Interviewer: What is the target?

Designer: It is Nmul_A0734, a UPF0145 protein from Nitrosospira multiformis, and the binder is a nanobody.

Interviewer: I have both sequences, numbered sequentially along each chain.

Target: MQLTTTPGIDGKRITRYCGVVAGEAVLGANIFKDLFAGIRDLVGGRSGTYEKELQRARDIALEELQQRAHDLGANAVVGIDIDYEVLGKENGMLMVSASGTAVIVE

Starting nanobody: QVQLQESGGGLVQAGGSLRLSCAASGSSISDYIVGWYRQAPGKLRELVAAINSGGSTIYADSVKGRFTISRDNAKNTVYLQMNSLKAEDTAVYYCNAFDERYSVSPVYWGQGTQVTVSS

A model of the two together, with the target as the first chain:
Amino acid sequence: MQLTTTPGIDGKRITRYCGVVAGEAVLGANIFKDLFAGIRDLVGGRSGTYEKELQRARDIALEELQQRAHDLGANAVVGIDIDYEVLGKENGMLMVSASGTAVIVE
Amino acid sequence: QVQLQESGGGLVQAGGSLRLSCAASGSSISDYIVGWYRQAPGKLRELVAAINSGGSTIYADSVKGRFTISRDNAKNTVYLQMNSLKAEDTAVYYCNAFDERYSVSPVYWGQGTQVTVSS
């Protein structure tokens, strides 16, 4: 499965538009569990490990997006955009969302 | 992979009640956190209520005492009972599910169901 942020793939032709696909992942899901217990706000815990978790969240979002494109019979996803959203109350979870257009290219 | 479908939305008079359902297929959500979120036009999506695998719940301040989240693991379904509805509760309501055991988890969303509260 070929994934790109561009609207097309150089040297290939889009022969079918299969639909819009998306994948999402949350960062801080285990910290959200602490909110259920009423333990604390998330303060000062964002060292270098946060960068690796953010990268993993982007990877998971793209993996989910690719699976949905595969289920539609696509061989590529074009126009991929990555967005970030805070879920939950203050200091909740960060959601990474990847969206794009599933296509068949030749 | 988990697929979620919301239902139970509609038009209701202020002071009325609705029960939303979030039905899961593909895999069990019994070990997942399930949350209800809402988004009104021009506003950010906000958490309304969530329930963890052990049945513990949290609520937004704006809905405490009026809304109740519950789960029925045998039906692979989570519910949001909405009582004493107000015009400000008008929004598209979405459910999601994710695994609380991991610092990073895939998130599965439903398509949303419209709730409209009239005077």

Where is the site?

Designer: It spans the target's strand from Glu24 to Leu27, the following loop, helical residues including Phe32, Phe36, Glu53 and Ile60, and a patch around Leu87 and Met95. Every structure and binding effect here is a model's prediction, not a measurement.

Interviewer: What does the nanobody mutation serine 56 to aspartate do?

Designer: Ser56, in CDR2, only grazes the target's Phe36. The variant comes out ahead in the prediction and becomes the parent sequence. Asp56 rests more fully against Phe36, and that closer fit may explain the gain.

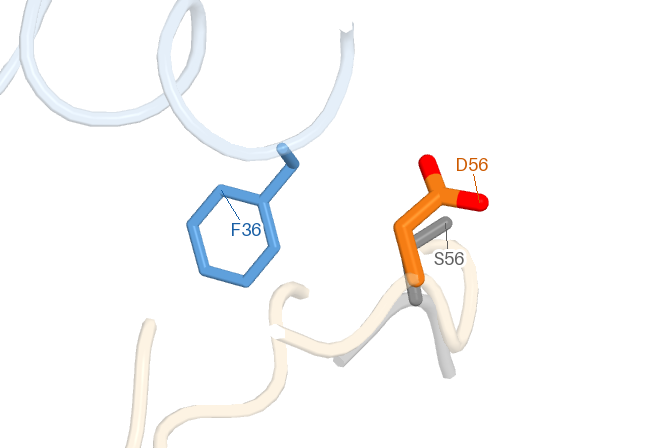
Serine 56 to aspartate beside the target's Phe36, with the old side chain gray, the new one orange and target residues blue. These views use one predicted model apiece and draw its polar contacts as dashes; the discussion ignores those that don't recur across predictions.

Interviewer: What about phenylalanine 98 to histidine with serine 105 to aspartate?

Designer: Both are in CDR3. Phe98 nestles among the target's Val26, Ala29, Phe32 and Met93, while Ser105 pairs backbones with Val26. The variant is far less likely to bind, by the model, which cannot place it reliably. A polar ring may suit that greasy patch poorly, or the new charge may disturb the pairing.

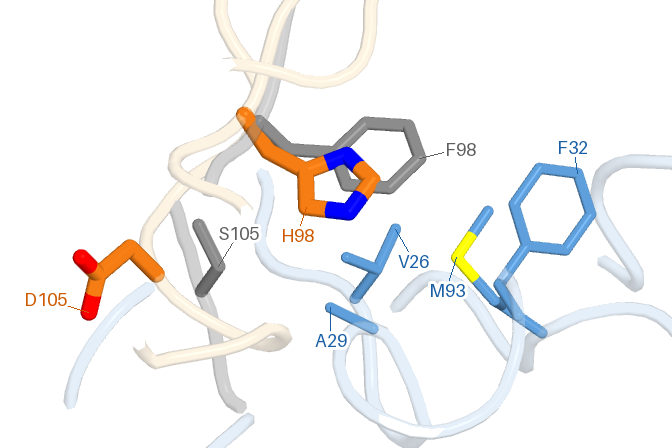
Phenylalanine 98 to histidine and serine 105 to aspartate, overlaid on the earlier pose, near the target's Val26, Ala29, Phe32 and Met93.

Interviewer: And glutamate 100 to tyrosine with tyrosine 102 to asparagine?

Designer: In CDR3, Glu100 brushes the target's Ala29, Asn30 and Lys33, and Tyr102 forms a backbone hydrogen bond with Asn30. The pair is predicted to weaken binding greatly, leaving no dependable pose. Losing a negative charge near Lys33 could matter, as could losing a ring that may shape the loop.

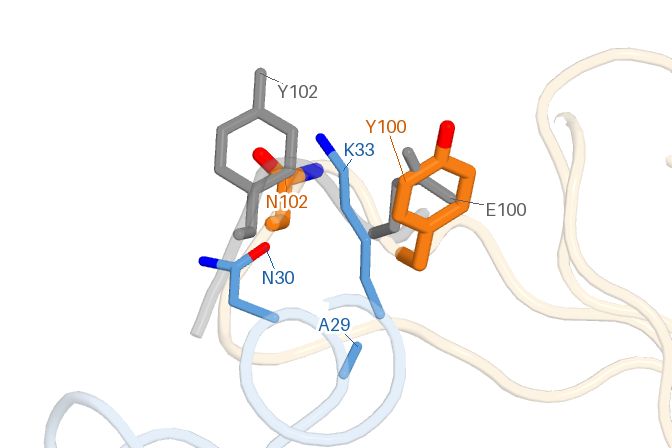
Glutamate 100 to tyrosine and tyrosine 102 to asparagine, with the target's Ala29, Asn30 and Lys33.

Interviewer: How does isoleucine 58 to valine fare with valine 107 to alanine?

Designer: Ile58 in CDR2 touches the target's Phe32, Leu35 and Phe36. Val107 in CDR3 lies against the target's Glu24, Ala25 and Val26, pairing backbones with Glu24. This variant comes out behind in the prediction. The backbone bond survives, but Val58 no longer reaches Phe32, nor Ala107 Val26. Either loss of hydrophobic contact could be responsible.

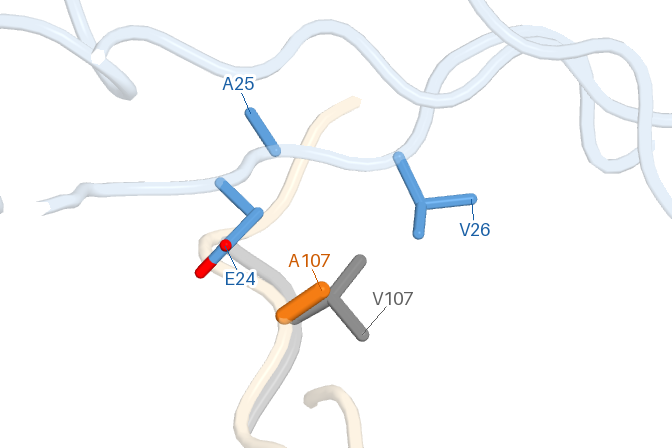
Valine 107 to alanine beside the target's Glu24, Ala25 and Val26.

Interviewer: Take asparagine 96 to aspartate with phenylalanine 98 to tyrosine.

Designer: Asn96, early in CDR3, skims the target's Leu87, and Phe98 occupies the hydrophobic patch. Predicted binding diminishes sharply, and the placement becomes uncertain. Both mutations add polarity beside nonpolar surface, where shedding water is probably costly.

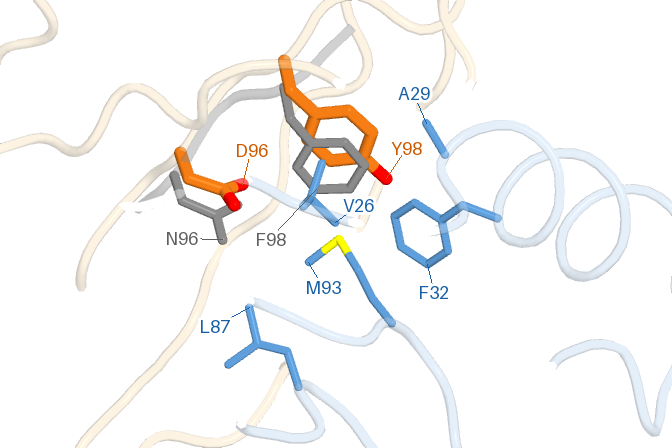
Asparagine 96 to aspartate and phenylalanine 98 to tyrosine, with the target's Val26, Ala29, Phe32, Leu87 and Met93.

Interviewer: What happens with valine 104 to proline and proline 106 to serine?

Designer: These CDR3 residues face a target helix. Val104 sits among its Glu53, Arg56, Ala57 and Ile60, also touching the strand's Leu27, and Pro106 meets Ile60 and Glu64. The variant falls far behind in the prediction, with no trustworthy pose. Moving the proline may bend the loop differently and spoil its fit against the helix.

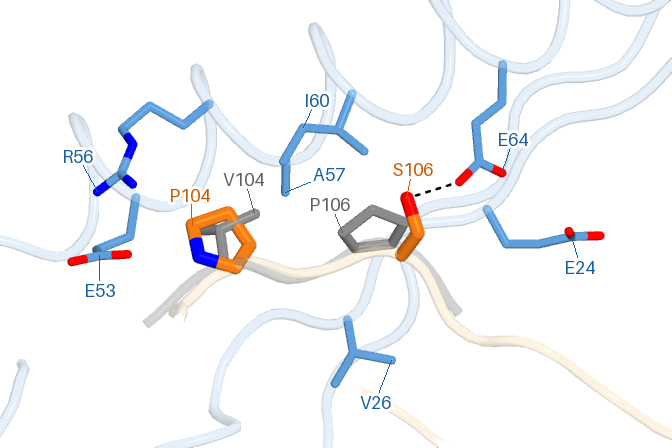
Valine 104 to proline and proline 106 to serine, with target residues including Glu53, Arg56, Ala57, Ile60 and Glu64.

Interviewer: And asparagine 52 to aspartate with valine 104 to tyrosine?

Designer: Asn52 in CDR2 leans on the target's Phe36, and Val104 is tucked between strand and helix. By the model, this variant is much less likely to bind, and its position is unresolved. Tyrosine may be too large for valine's niche, though the new charge beside Phe36 could also contribute.

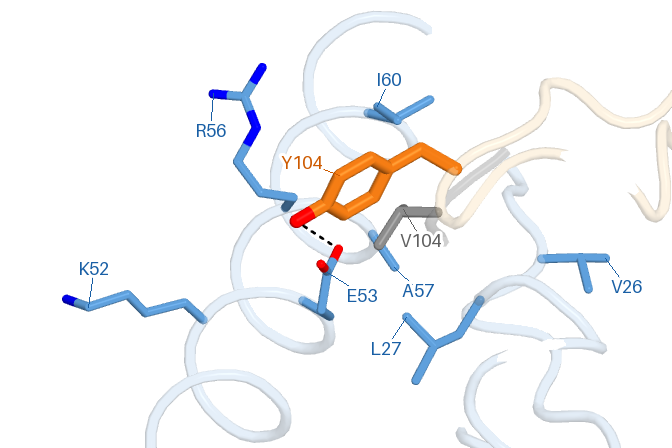
Valine 104 to tyrosine among target residues including Leu27, Glu53, Arg56, Ala57 and Ile60.

Interviewer: What about serine 103 to tryptophan alone?

Designer: Ser103 in CDR3 makes backbone hydrogen bonds with the target's Gly28 and Ala29, and also hydrogen-bonds to Glu53. The mutation is predicted to weaken binding, and no reliable pose emerges. Serine's hydroxyl probably supplies the bond to Glu53, which tryptophan would struggle to reproduce.

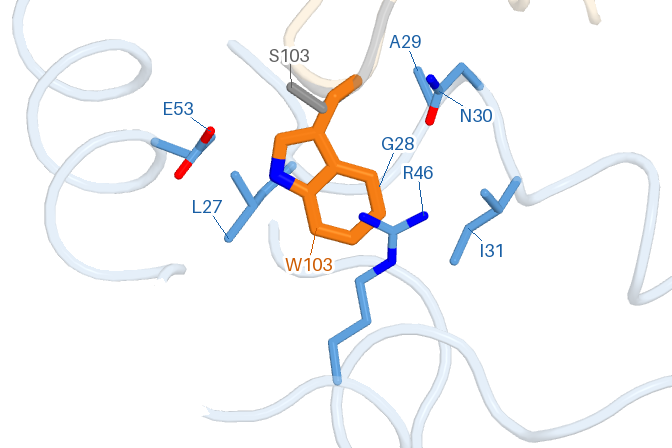
Serine 103 to tryptophan, with target residues including Gly28, Ala29, Asn30 and Glu53.

Interviewer: And glutamate 100 to tryptophan?

Designer: Glu100 has only glancing contact with the target's Ala29, Asn30 and Lys33. The variant comes out far behind in the prediction and cannot be placed with confidence. Such light contacts hardly explain it, but glutamate may complement Lys33 or support the loop's shape.

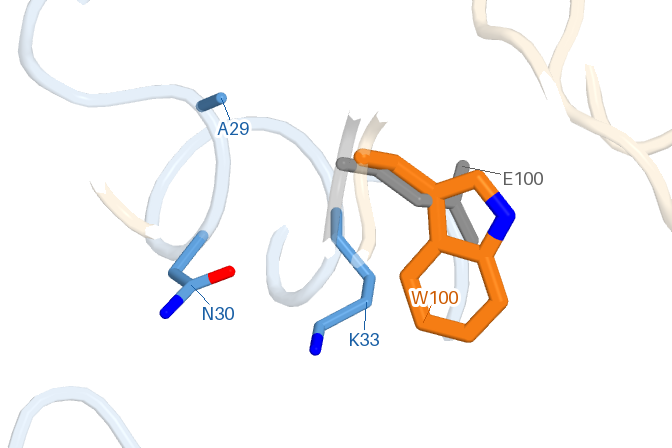
Glutamate 100 to tryptophan near the target's Ala29, Asn30 and Lys33.

Interviewer: How does serine 103 to isoleucine compare?

Designer: The parent's serine links the target's Gly28 and Ala29 to Glu53. Isoleucine is predicted to diminish binding severely, without a settled pose. Its hydrocarbon side chain offers Glu53 no hydrogen bond, which is the likely problem.

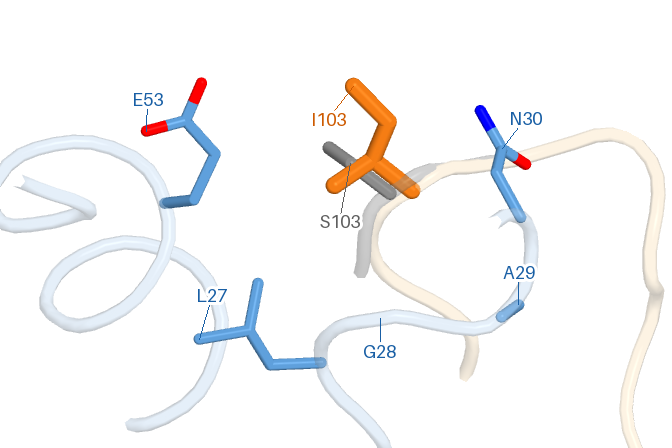
Serine 103 to isoleucine beside the target's Leu27, Gly28, Ala29, Asn30 and Glu53.

Interviewer: Consider phenylalanine 98 to glutamine with glutamate 100 to aspartate.

Designer: Phe98 covers the target's hydrophobic patch around Val26 and Phe32, while Glu100 lies near Lys33. Together the mutations make binding far less likely, by the model, and the pose is doubtful. Glutamine gives up the aromatic surface, and aspartate keeps the charge but shortens its reach. Either may be costly.

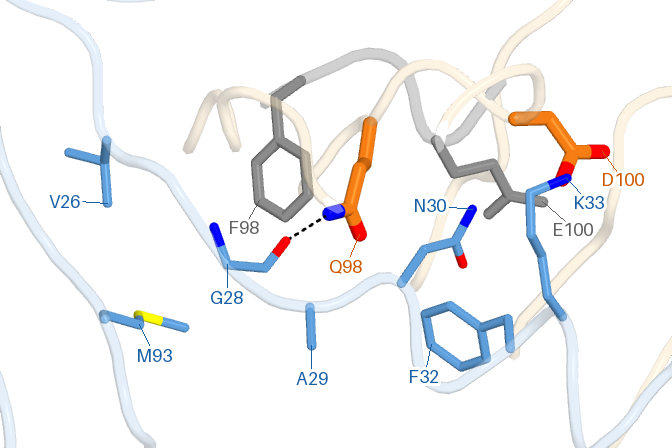
Phenylalanine 98 to glutamine and glutamate 100 to aspartate, with target residues including Val26, Phe32, Lys33 and Met93.

Interviewer: What does serine 103 to proline do?

Designer: Ser103 uses its backbone to hold the target's Gly28 and Ala29. Predicted binding weakens drastically, and the model finds no convincing arrangement. Proline lacks both the hydroxyl and a backbone amide hydrogen, so it may disrupt that pairing along with the bond to the target's Glu53.

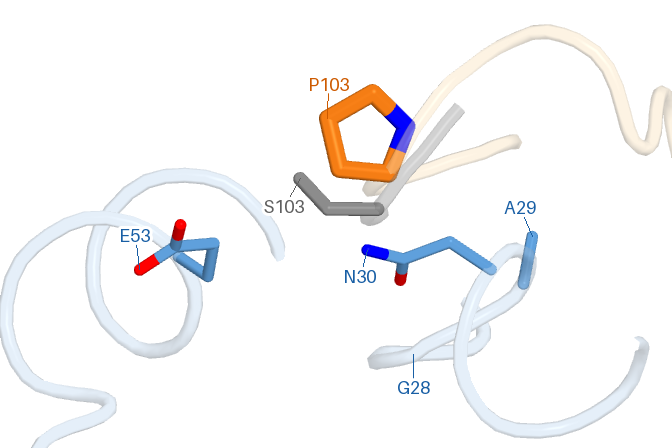
Serine 103 to proline beside the target's Gly28, Ala29, Asn30 and Glu53.

Interviewer: And tyrosine 108 to isoleucine?

Designer: Tyr108, at the end of CDR3, makes only fleeting contact with the target's Glu64 and Arg68. The variant lands far behind in the prediction, its placement unclear. The contacts do not account for this; perhaps the ring braces the nanobody's own loop.

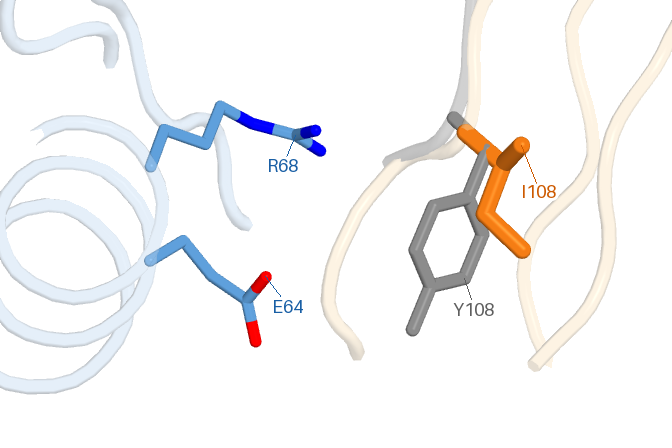
Tyrosine 108 to isoleucine near the target's Glu64 and Arg68.

Interviewer: What about serine 103 to leucine?

Designer: This replaces the serine bonded to the target's Gly28, Ala29 and Glu53. Leucine is predicted to weaken binding greatly, again without a credible pose. It branches farther from the backbone than isoleucine, so the missing hydroxyl seems a better explanation than branching.

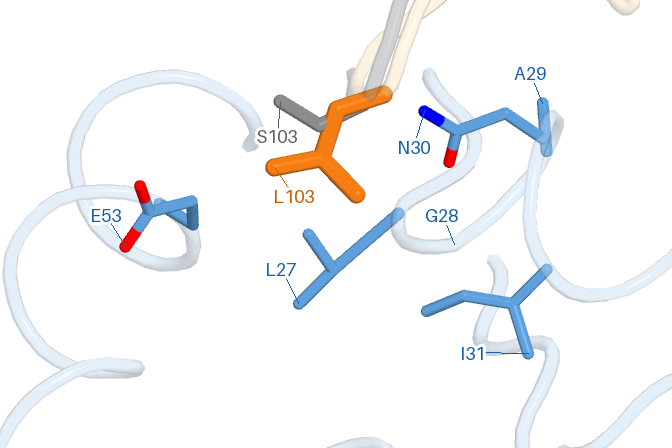
Serine 103 to leucine, with target residues including Gly28, Ala29, Ile31 and Glu53.

Interviewer: And serine 103 to valine?

Designer: Valine is closer in size to the serine that meets the target's loop and Glu53. This variant is much less likely to bind, by the model, and has no well-defined pose. Since bulky tryptophan costs less, size alone cannot explain the series. Every replacement lacks serine's hydroxyl.

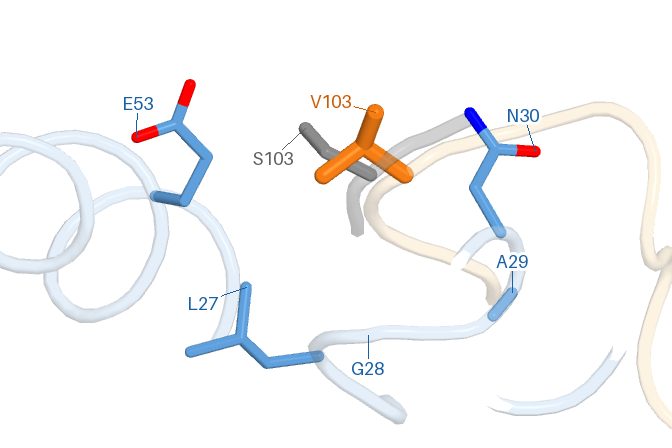
Serine 103 to valine beside the target's Leu27, Gly28, Ala29, Asn30 and Glu53.

Interviewer: How about phenylalanine 98 to tyrosine with valine 107 to tryptophan?

Designer: Both original residues touch the target's Val26, and Val107 also lies along Glu24 and Ala25. The combination is predicted to diminish binding steeply, and the docking is unreliable. Tyrosine's hydroxyl may sit badly in the hydrophobic patch, or tryptophan may crowd the strand.

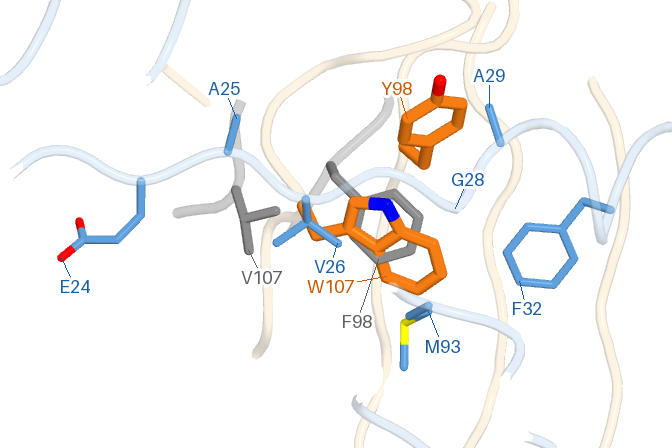
Phenylalanine 98 to tyrosine and valine 107 to tryptophan, with target residues including Glu24, Ala25, Val26, Phe32 and Met93.

Interviewer: What happens with asparagine 52 to threonine and threonine 57 to glutamine?

Designer: In CDR2, Asn52 rests against the target's Phe36, which Thr57 just brushes. The pair is predicted to boost binding greatly, and this variant becomes the parent sequence. Thr52 now touches the target's Lys33, while Gln57 has no lasting target contact. The nanobody's Leu47 leaves Gly88 for the target's Phe32 and Phe36. Its Ile33 and Ala50 release Phe36, with Ala50 settling against Phe32. This face probably seats better around the target's rings, though neither mutation can be credited alone.

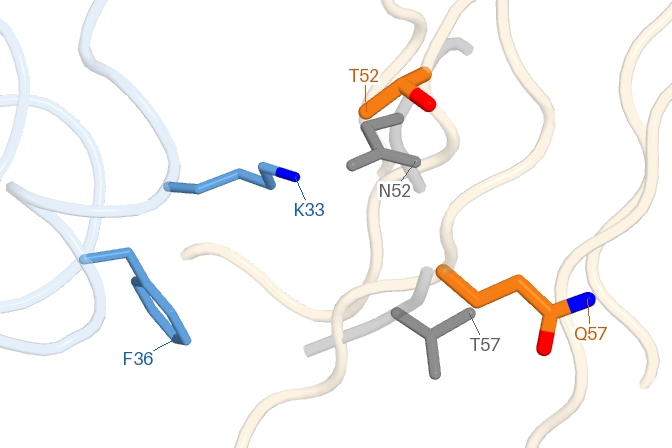
Asparagine 52 to threonine and threonine 57 to glutamine, with the target's Lys33 and Phe36.

Interviewer: Which design is best overall?

Designer: The one combining serine 56 to aspartate, asparagine 52 to threonine and threonine 57 to glutamine. It comes out far ahead of the start in the prediction, with a confidently modelled interface in which Asp56 forms a salt bridge with the target's Lys33.

Its sequence is: QVQLQESGGGLVQAGGSLRLSCAASGSSISDYIVGWYRQAPGKLRELVAAITSGGDQIYADSVKGRFTISRDNAKNTVYLQMNSLKAEDTAVYYCNAFDERYSVSPVYWGQGTQVTVSS

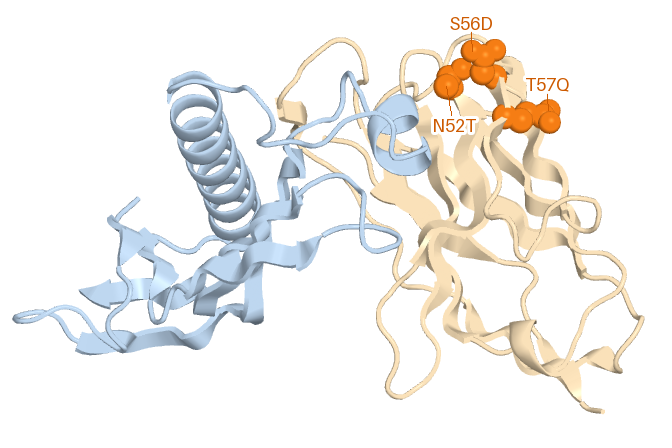
The final complex, with the target pale blue, the nanobody pale orange and side chains that differ from the start as orange spheres.

Interviewer: So what does this target want from a binder?

Designer: The predictions favor a CDR3 that pairs its backbone with the target's strand and loop, from Glu24 to Asn30, through nanobody positions 102, 103, 105 and 107. The clearest preference is serine at 103, bonding to the target's Glu53. Glu100 and Tyr108 are also worth keeping despite their light contacts.

They also favor fitted hydrophobic side chains: Phe98 in the patch around the target's Val26, Val104 and Pro106 against the helix, Val107 along the strand and Ile58 by Phe32. That evidence comes from paired mutations, so each assignment is tentative. The unchanged framework Trp109 covers the target's Leu87 and Met95.

The predicted gains come from CDR2, with Thr52 and Asp56 meeting the target's Lys33, Gln57 alongside, and framework Leu47 against the target's phenylalanines. The predictions argue against hydrophobic replacements at 103 and, less firmly, against polarity at 98, bulk at 104 or 107, trimming 58 and 107 together, and moving the loop's proline.